# Antibody substitutions against a Chromobacteriaceae lipoprotein

Target, a lipoprotein from Chromobacteriaceae: MKKLAALAVLPLIACSKFHGETWTATKDMPAFEQANDDLRNPVFTIKQGEACTPLDESVQKVYAYTKVRCSNKEGWVVDDAFQK

Starting Fv, numbered sequentially along each chain: VH: QVQLVQSGAEVKKPGASVKVSCKASGYTFTYPAIHWVRQAPGQGLEWMGTIIHTSAATNYAQKFQGRVSMTRDTSTSTVYMELSSLRYEDTAVYYCARPGLRFDAEISYLYRLGIAYWGQGTLVTVSS VL: QSVLTQPASVSGSPGQSITISCTGTSSDIGDDDYVSWYQQHPGKAPKLMIYEDSKRPSGVSSRFSGSKSGNTASLTISGLQAEDEADYYCFSSDDNDPNVFGGGTKLTVL

The two are predicted to dock like this:
């Protein structure tokens, strides 16, 4: 038996502060694939009035991101312009 | 119109601390970061760090690590910069400033407008 | 900490053009870095003149233009006027260790 199956380390329990809320976009916003301070390549646009569900947060060196799901697309936003 | 209004000038002795406030208005306080930049008399601009008001997360320039503390009060849309163990060379004008972002949905492009909005500055004088 | 290199001073006569350089390492000014330029009159806060290397904010005169080539950014001011006399700073930012100003350039209009 020469392969060690790396069992996933027990996940750190991340307490989600989000519980399926619905947020409504107050303006058009870009969404990004990664929360990495690189704002050059949006993967989709959240339209004003679109309903989204917040999923996560990530704080980087320059920007704080919120991960949202809008319809069947997920992405990270830096401009948190939602009615909550 | 975006405005950043800072607290007034301060005179401090060496070894003391100073806490400068920066109140934001004219936009939602959800925008990512507030920068702090100082300028000693006759000298250039020096970046000190950032605070992200939504999370209170901070990023400090290495030079100020251990002496600077940035905080915020979301109920008043105010951020604070505290510099401790003051020295004569800390005499400077301290600015809060915030980057601008503008999204053009038609071309799917996010303009990074640089540091578009500046407070009026707060003179901190360190003297005996 | 690195500081972007600018000439300490430049001068020109009314109506002339001048160029202020801003040079860094490839990590300070490269293809992925955004360079911005700030004008500062005595006793005033800096004012954004150029962003994303070459773009002007609304309300900034077309006499101001910016460019970036290699590890050097340039601010060009054409048709110099007395009110252009000020200090000028470049600032470079990216997703690595971005937040660095140049040393500043004093522009004198003779």
């Amino acid at each position: 038996m020469k392969k060690l199956a790396a069992l996933a380390v027990l996940p750190l329990i991340a307490c989600s502060k989000f519980h399926g809320e619905t947020w409504t976009a107050t303006k058009d916003m870009p969404a990004f694939e990664q929360a990495n301070d690189d704002l050059r390549n949006p993967v989709f646009t959240i339209k004003q009035g679109e309903a989204c569900t917040p999923l996560d947060e990530s704080v980087q060196k320059v920007y704080a991101y919120t991960k949202v799901r809008c319809s069947n697309k997920e992405g990270w936003v830096v401009d948190d312009a939602f009615q909550k | 119109q975006v405005q950043l209004v800072q607290s007034g000038a301060e005179v401090k002795k060496p070894g003391a601390s100073v806490k400068v406030s920066c109140k934001a208005s004219g936009y939602t306080f959800t925008y990512p970061a507030i920068h702090w930049v100082r300028q000693a008399p006759g000298q250039g601009l020096e970046w000190m760090g950032t605070i992200i008001h939504t999370s209170a997360a901070t990023n400090y320039a290495q030079k100020f690590q251990g002496r600077v503390s940035m905080t915020r009060d979301t109920s008043t849309s105010t951020v604070y910069m505290e510099l401790s163990s003051l020295r004569y060379e800390d005499t400077a004008v301290y600015y809060c400033a915030r980057p601008g972002l503008r999204f053009d949905a038609e071309i799917s492009y996010l303009y990074r407008l640089g540091i578009a909005y500046w407070g009026q500055g707060t003179l901190v004088t360190v003297s005996s | 900490q690195s500081v972007l290199t600018q000439p300490a001073s430049v001068s020109g006569s009314p109506g002339q053009s001048i160029t202020i350089s801003c040079t860094g390492t490839s990590s300070d000014i490269g293809d992925d870095d955004y360079v911005s330029w700030y004008q500062q009159h005595p006793g005033k806060a800096p004012k954004l003149m150029i962003y994303e290397d070459s773009k002007r904010p609304s309300g900034v005169s077309s006499r101001f233009s910016g460019s970036k080539s290699g590890n050097t950014a340039s601010l060009t001011i054409s048709g110099l006027q007395a009110e252009d006399e000020a200090d000028y700073y470049c600032f470079s930012s990216d997703d690595n260790d971005p937040n660095v100003f140049g040393g500043g350039t004093k522009l004198t209009v003779l």

All structures and binding outcomes here are computed rather than measured.

## Step 1: heavy-chain T54I + F103Y

Q: What's the verdict on T54I + F103Y?

A: Favourable: predicted binding improves, making this the running best. Heavy-chain Ile54 rests against target Ala64, which threonine only grazed. Heavy-chain Tyr103 loses target Asp28 but keeps Met29, Pro30 and Thr45, adding a hydrogen bond to Thr45. Either substitution could be responsible.

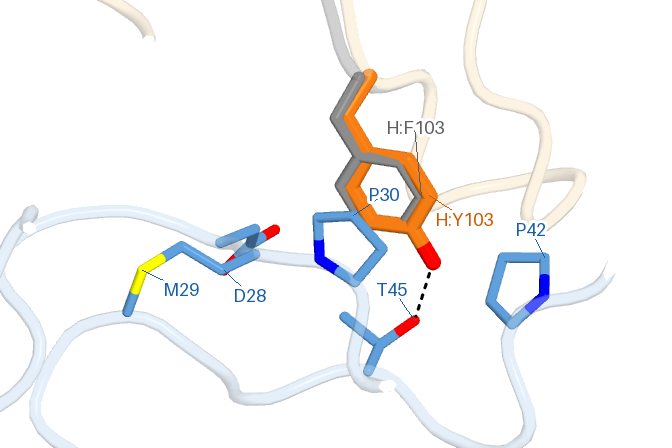
Heavy-chain F103Y (old side chain gray, new orange) with target Met29, Pro30 and Thr45 (blue). The close-ups each come from a single predicted structure, whose polar contacts are dashed; a bond that most other predictions lack is treated as absent in the text.

## Step 2: heavy-chain P99R

Q: What is the binding consequence of P99R?

A: Essentially unaltered predicted binding, so the running best stands. Heavy-chain Pro99 has no steady contact, and arginine only brushes target Tyr63. Contacts gained and lost elsewhere may cancel out.

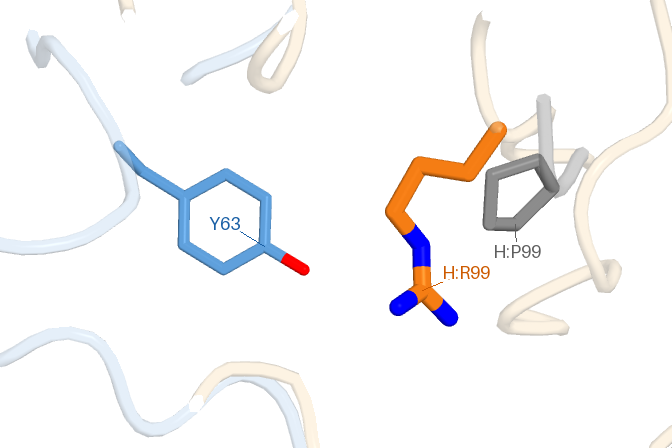
Heavy-chain P99R with target Tyr63.

## Step 3: heavy-chain Y103F + light-chain D95V

Q: Up, down or flat: binding after Y103F + D95V?

A: Sharply down, as predicted. Heavy-chain Phe103 lacks the hydroxyl for bonding to target Thr45. Light-chain Val95 trades a faint contact with target Arg40 for faint ones with Asp37, Val62 and Tyr63. The lost hydrogen bond may contribute, but neither substitution is isolated.

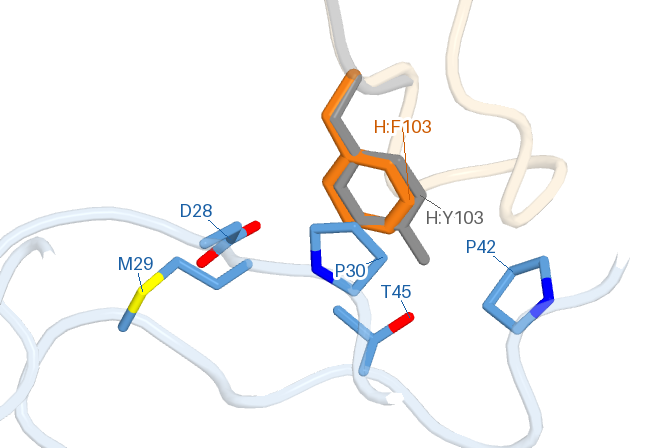
Heavy-chain Y103F with target Met29, Pro30 and Thr45.

## Step 4: heavy-chain T30I + I52F

Q: Could T30I + I52F weaken the interaction?

A: Yes, it is predicted to. Heavy-chain Ile30 loses threonine's slight touch on target Val78, while heavy-chain Phe52 keeps target Val62 and adds Lys61. These contacts don't explain the decline.

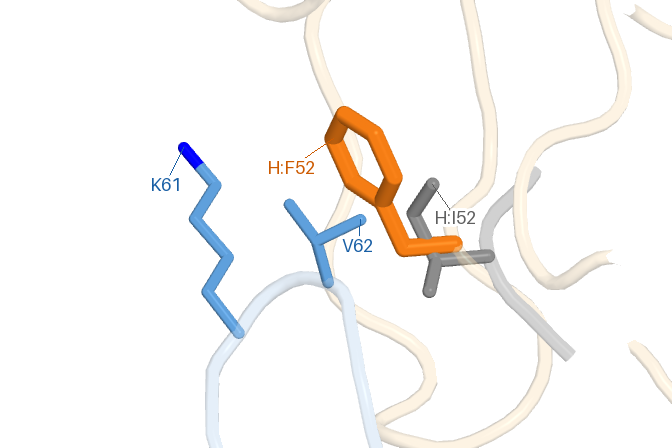
Heavy-chain I52F with target Lys61 and Val62.

## Step 5: heavy-chain I52M + light-chain Y34F

Q: Does I52M + Y34F improve recognition?

A: No, modelled recognition worsens. Flexible heavy-chain Met52 gives up isoleucine's hydrophobic contact with target Val62, a plausible cost, and merely skims Lys61. Light-chain position 34 has no steady contact either way.

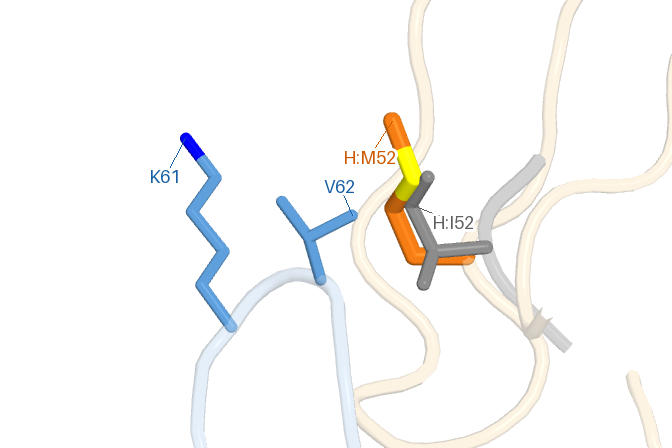
Heavy-chain I52M with target Lys61 and Val62.

## Step 6: heavy-chain F29S + I52F + S55L

Q: If built, would F29S + I52F + S55L beat the running best?

A: Most likely, by a wide predicted margin, and it becomes the running best. In a shifted pose, heavy-chain Phe52 spans target Val59, Val62, Tyr63 and Ala64, a largely hydrophobic patch suited to its ring. Heavy-chain Leu55 swaps a hydrogen bond to target Lys61's backbone for packing against Glu57, and heavy-chain Ser29 releases target Asp79. Since I52F also appears in step 4, its value probably depends on the accompanying substitutions.

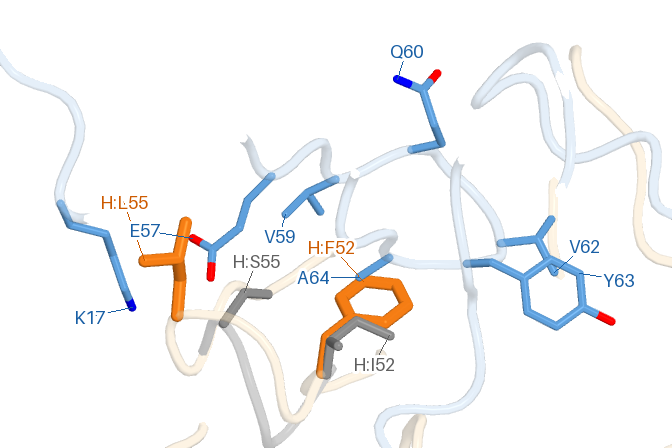
Heavy-chain I52F + S55L with target Glu57, Val59, Val62 and Tyr63, the old binder overlaid on the new pose.

## Step 7: heavy-chain L110Y

Q: What's the verdict on L110Y?

A: Unfavourable, with much weaker predicted binding. Heavy-chain Tyr110, in CDR-H3, keeps target Pro30, Phe32 and Leu39 and adds Val78, so the contacts offer no explanation. This hydrophobic patch may tolerate the bulk or hydroxyl poorly.

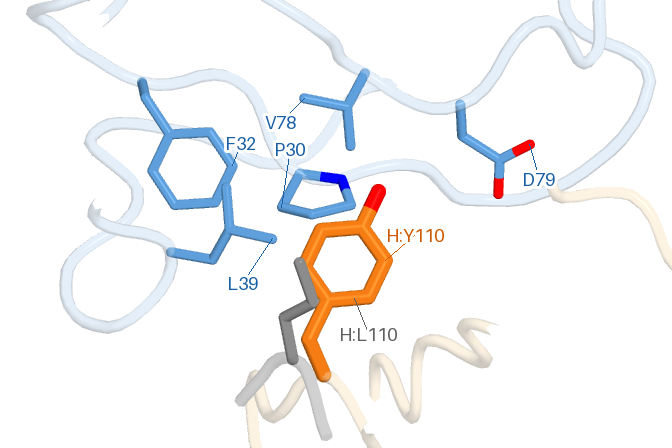
Heavy-chain L110Y with target Pro30, Phe32, Leu39 and Val78.

## Step 8: heavy-chain F52H + light-chain D32Y + S93D

Q: What does F52H + D32Y + S93D do to binding?

A: It reduces predicted binding. Heavy-chain His52 hydrogen-bonds to target Thr66 but retains only Ala64 of phenylalanine's patch. Light-chain Tyr32 loses the salt bridge to target Arg40. These losses seem to outweigh light-chain Asp93's new hydrogen bond to target Tyr63.

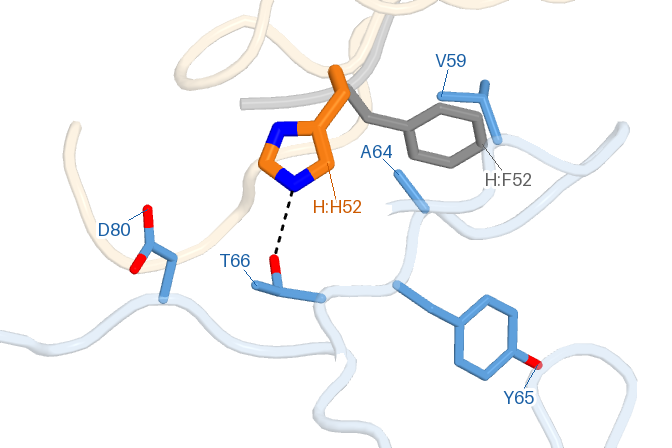
Heavy-chain F52H with target Ala64 and Thr66, the old binder overlaid on the new pose.

## Step 9: heavy-chain F52G

Q: Up, down or flat after F52G?

A: Computed binding is far down. Lacking a side chain, heavy-chain Gly52 only grazes target Glu57, Val59 and Ala64, and heavy-chain Ile54 loses its packing too. The ring appears to anchor CDR-H2.

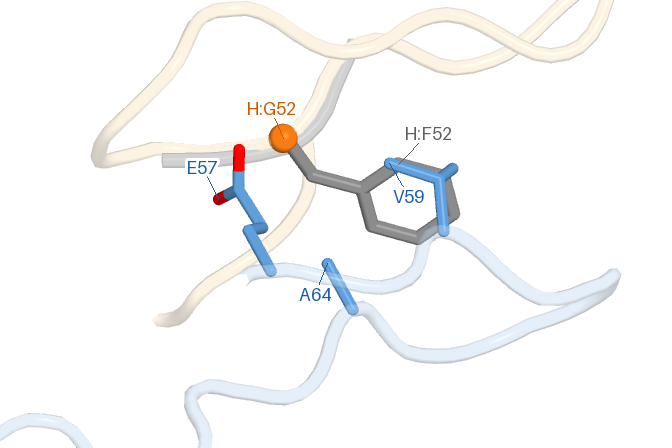
Heavy-chain F52G with target Glu57, Val59 and Ala64, the old binder overlaid on the new pose.

## Step 10: heavy-chain H53K + A57I + L110V

Q: Could H53K + A57I + L110V weaken the interaction?

A: Yes, greatly in the prediction, which shows a different pose. Heavy-chain Lys53 hydrogen-bonds to target Thr66 instead of Asp80, while heavy-chain Ile57 keeps target Val59. The shorter heavy-chain Val110 leaves its hydrophobic patch for target Asp38, possibly part of the cost.

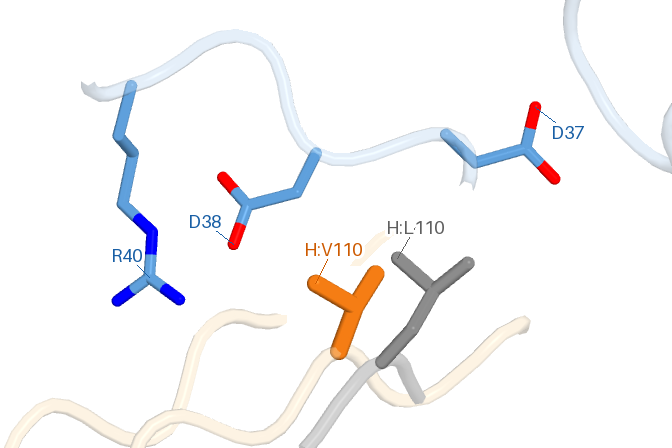
Heavy-chain L110V with target Asp37, Asp38 and Arg40, the old binder overlaid on the new pose.

## Step 11: heavy-chain L55W + S108G + light-chain P98M

Q: Does L55W + S108G + P98M improve recognition?

A: No, predicted recognition worsens markedly. Heavy-chain Trp55 loses target Glu57, and its neighbours lose packing, perhaps displaced by its bulk. Faint contacts also vanish: heavy-chain Gly108 misses target Thr45, and light-chain Met98 misses target Lys61 and Val62.

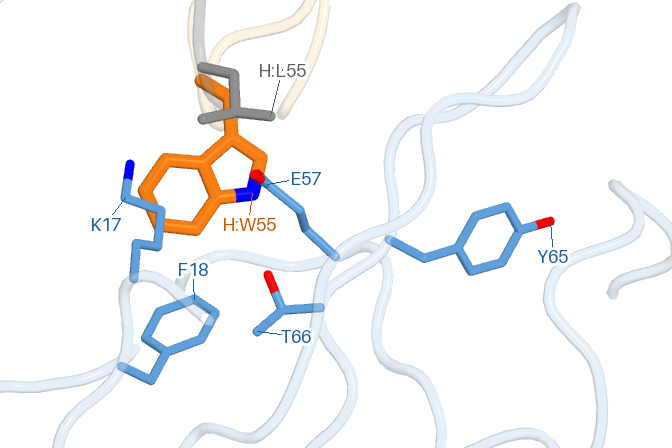
Heavy-chain L55W with target Glu57, Tyr65 and Thr66.

## Step 12: heavy-chain P99R

Q: Would P99R, built on the current running best, beat it?

A: Most likely: predicted binding improves, and the substitution is kept. Heavy-chain Arg99 lays its long side chain against target Val62 and Tyr63, where proline makes no steady contact. The contrast with step 2 suggests that step 6's pose brings them within reach.

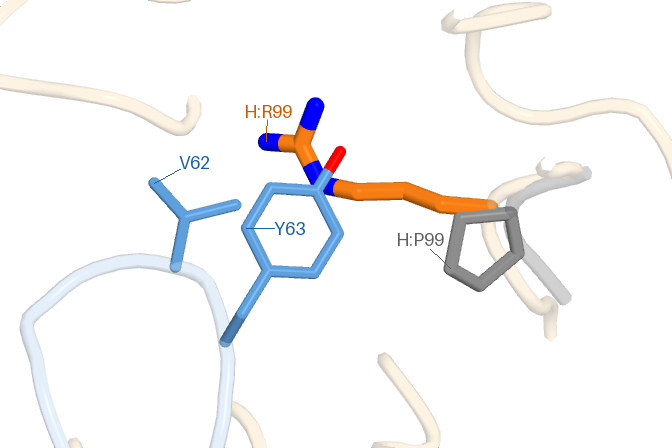
Heavy-chain P99R with target Val62 and Tyr63.

## Step 13: heavy-chain F52S + L110A + light-chain D32E

Q: What's the verdict on F52S + L110A + D32E?

A: Very unfavourable for predicted binding, with no reliable pose to interpret. Heavy-chain Ser52 and Ala110 are presumably too small for their hydrophobic patches. Whether light-chain Glu32 preserves the salt bridge to target Arg40 is unknown.

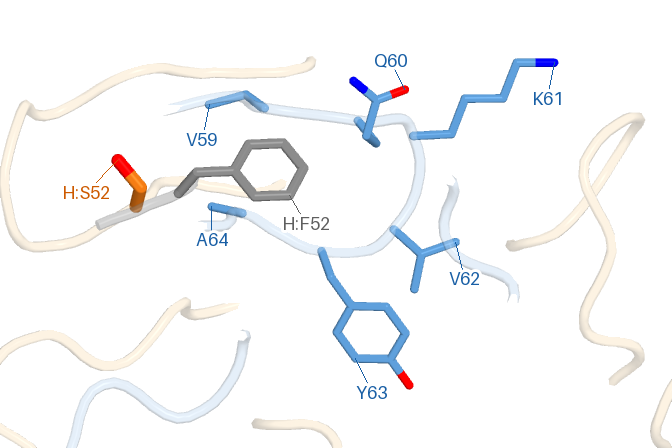
Heavy-chain F52S with target Val59, Val62 and Tyr63, the variant overlaid on the earlier pose.

## Step 14: heavy-chain F52N

Q: What is the binding consequence of F52N?

A: Greatly reduced binding, as modelled. Heavy-chain Asn52 trades the ring's broad packing for a hydrogen bond to target Lys61's backbone, apparently poor compensation.

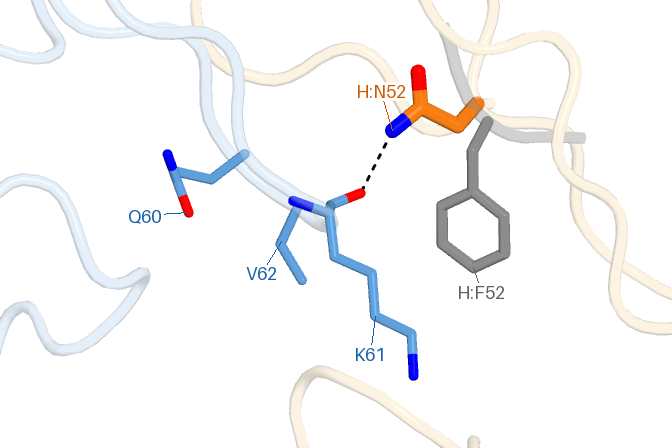
Heavy-chain F52N with target Gln60, Lys61 and Val62, the old binder overlaid on the new pose.

## Step 15: heavy-chain N59W + Y103R + light-chain D31E

Q: Up, down or flat after N59W + Y103R + D31E?

A: Predicted binding is far down, and the pose too uncertain to read. Beforehand, heavy-chain Asn59 and light-chain Asp31 only skim target Lys61 and Arg40, respectively. Replacing the well-packed heavy-chain Tyr103 with a charged side chain is therefore the likeliest cause, though unproven.

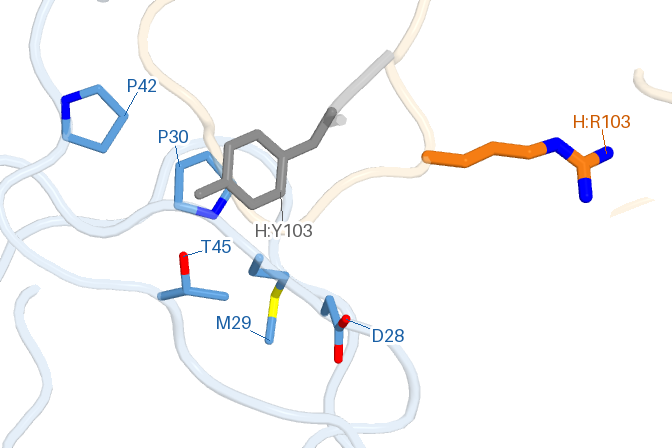
Heavy-chain Y103R with target Met29, Pro30 and Thr45, the variant overlaid on the earlier pose.

## Final design: heavy-chain F29S + I52F + T54I + S55L + P99R + F103Y

The overall best comes from step 12. It has a confident modelled interface and is predicted to bind far better than the start.

Its sequence: VH: QVQLVQSGAEVKKPGASVKVSCKASGYTSTYPAIHWVRQAPGQGLEWMGTIFHILAATNYAQKFQGRVSMTRDTSTSTVYMELSSLRYEDTAVYYCARRGLRYDAEISYLYRLGIAYWGQGTLVTVSS VL: QSVLTQPASVSGSPGQSITISCTGTSSDIGDDDYVSWYQQHPGKAPKLMIYEDSKRPSGVSSRFSGSKSGNTASLTISGLQAEDEADYYCFSSDDNDPNVFGGGTKLTVL

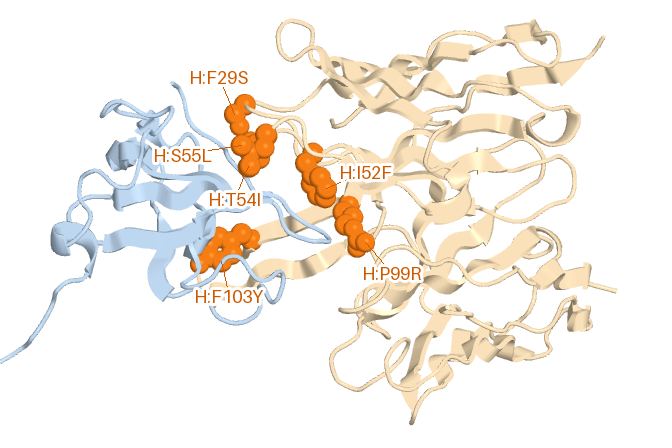
The final complex, target pale blue and binder pale orange, with substituted side chains as orange spheres.

## What does this target want from a binder?

The predictions favour covering two hydrophobic patches with the heavy chain. Target Val59, Val62, Tyr63 and Ala64 suit heavy-chain Phe52, flanked by nonpolar Ile54 and Leu55 and, in this pose, the long Arg99. Target Pro30, Phe32 and Leu39 suit the medium-sized, aliphatic heavy-chain Leu110.

The favoured design also pairs heavy-chain Tyr103, a hydrogen-bonding aromatic, with target Thr45, and acidic light-chain Asp32 with target Arg40, though neither is tested alone.

The predictions argue against small or polar residues at heavy-chain position 52 and tyrosine at 110. Shrinking residue 110 also looks risky, but is tried only in combinations.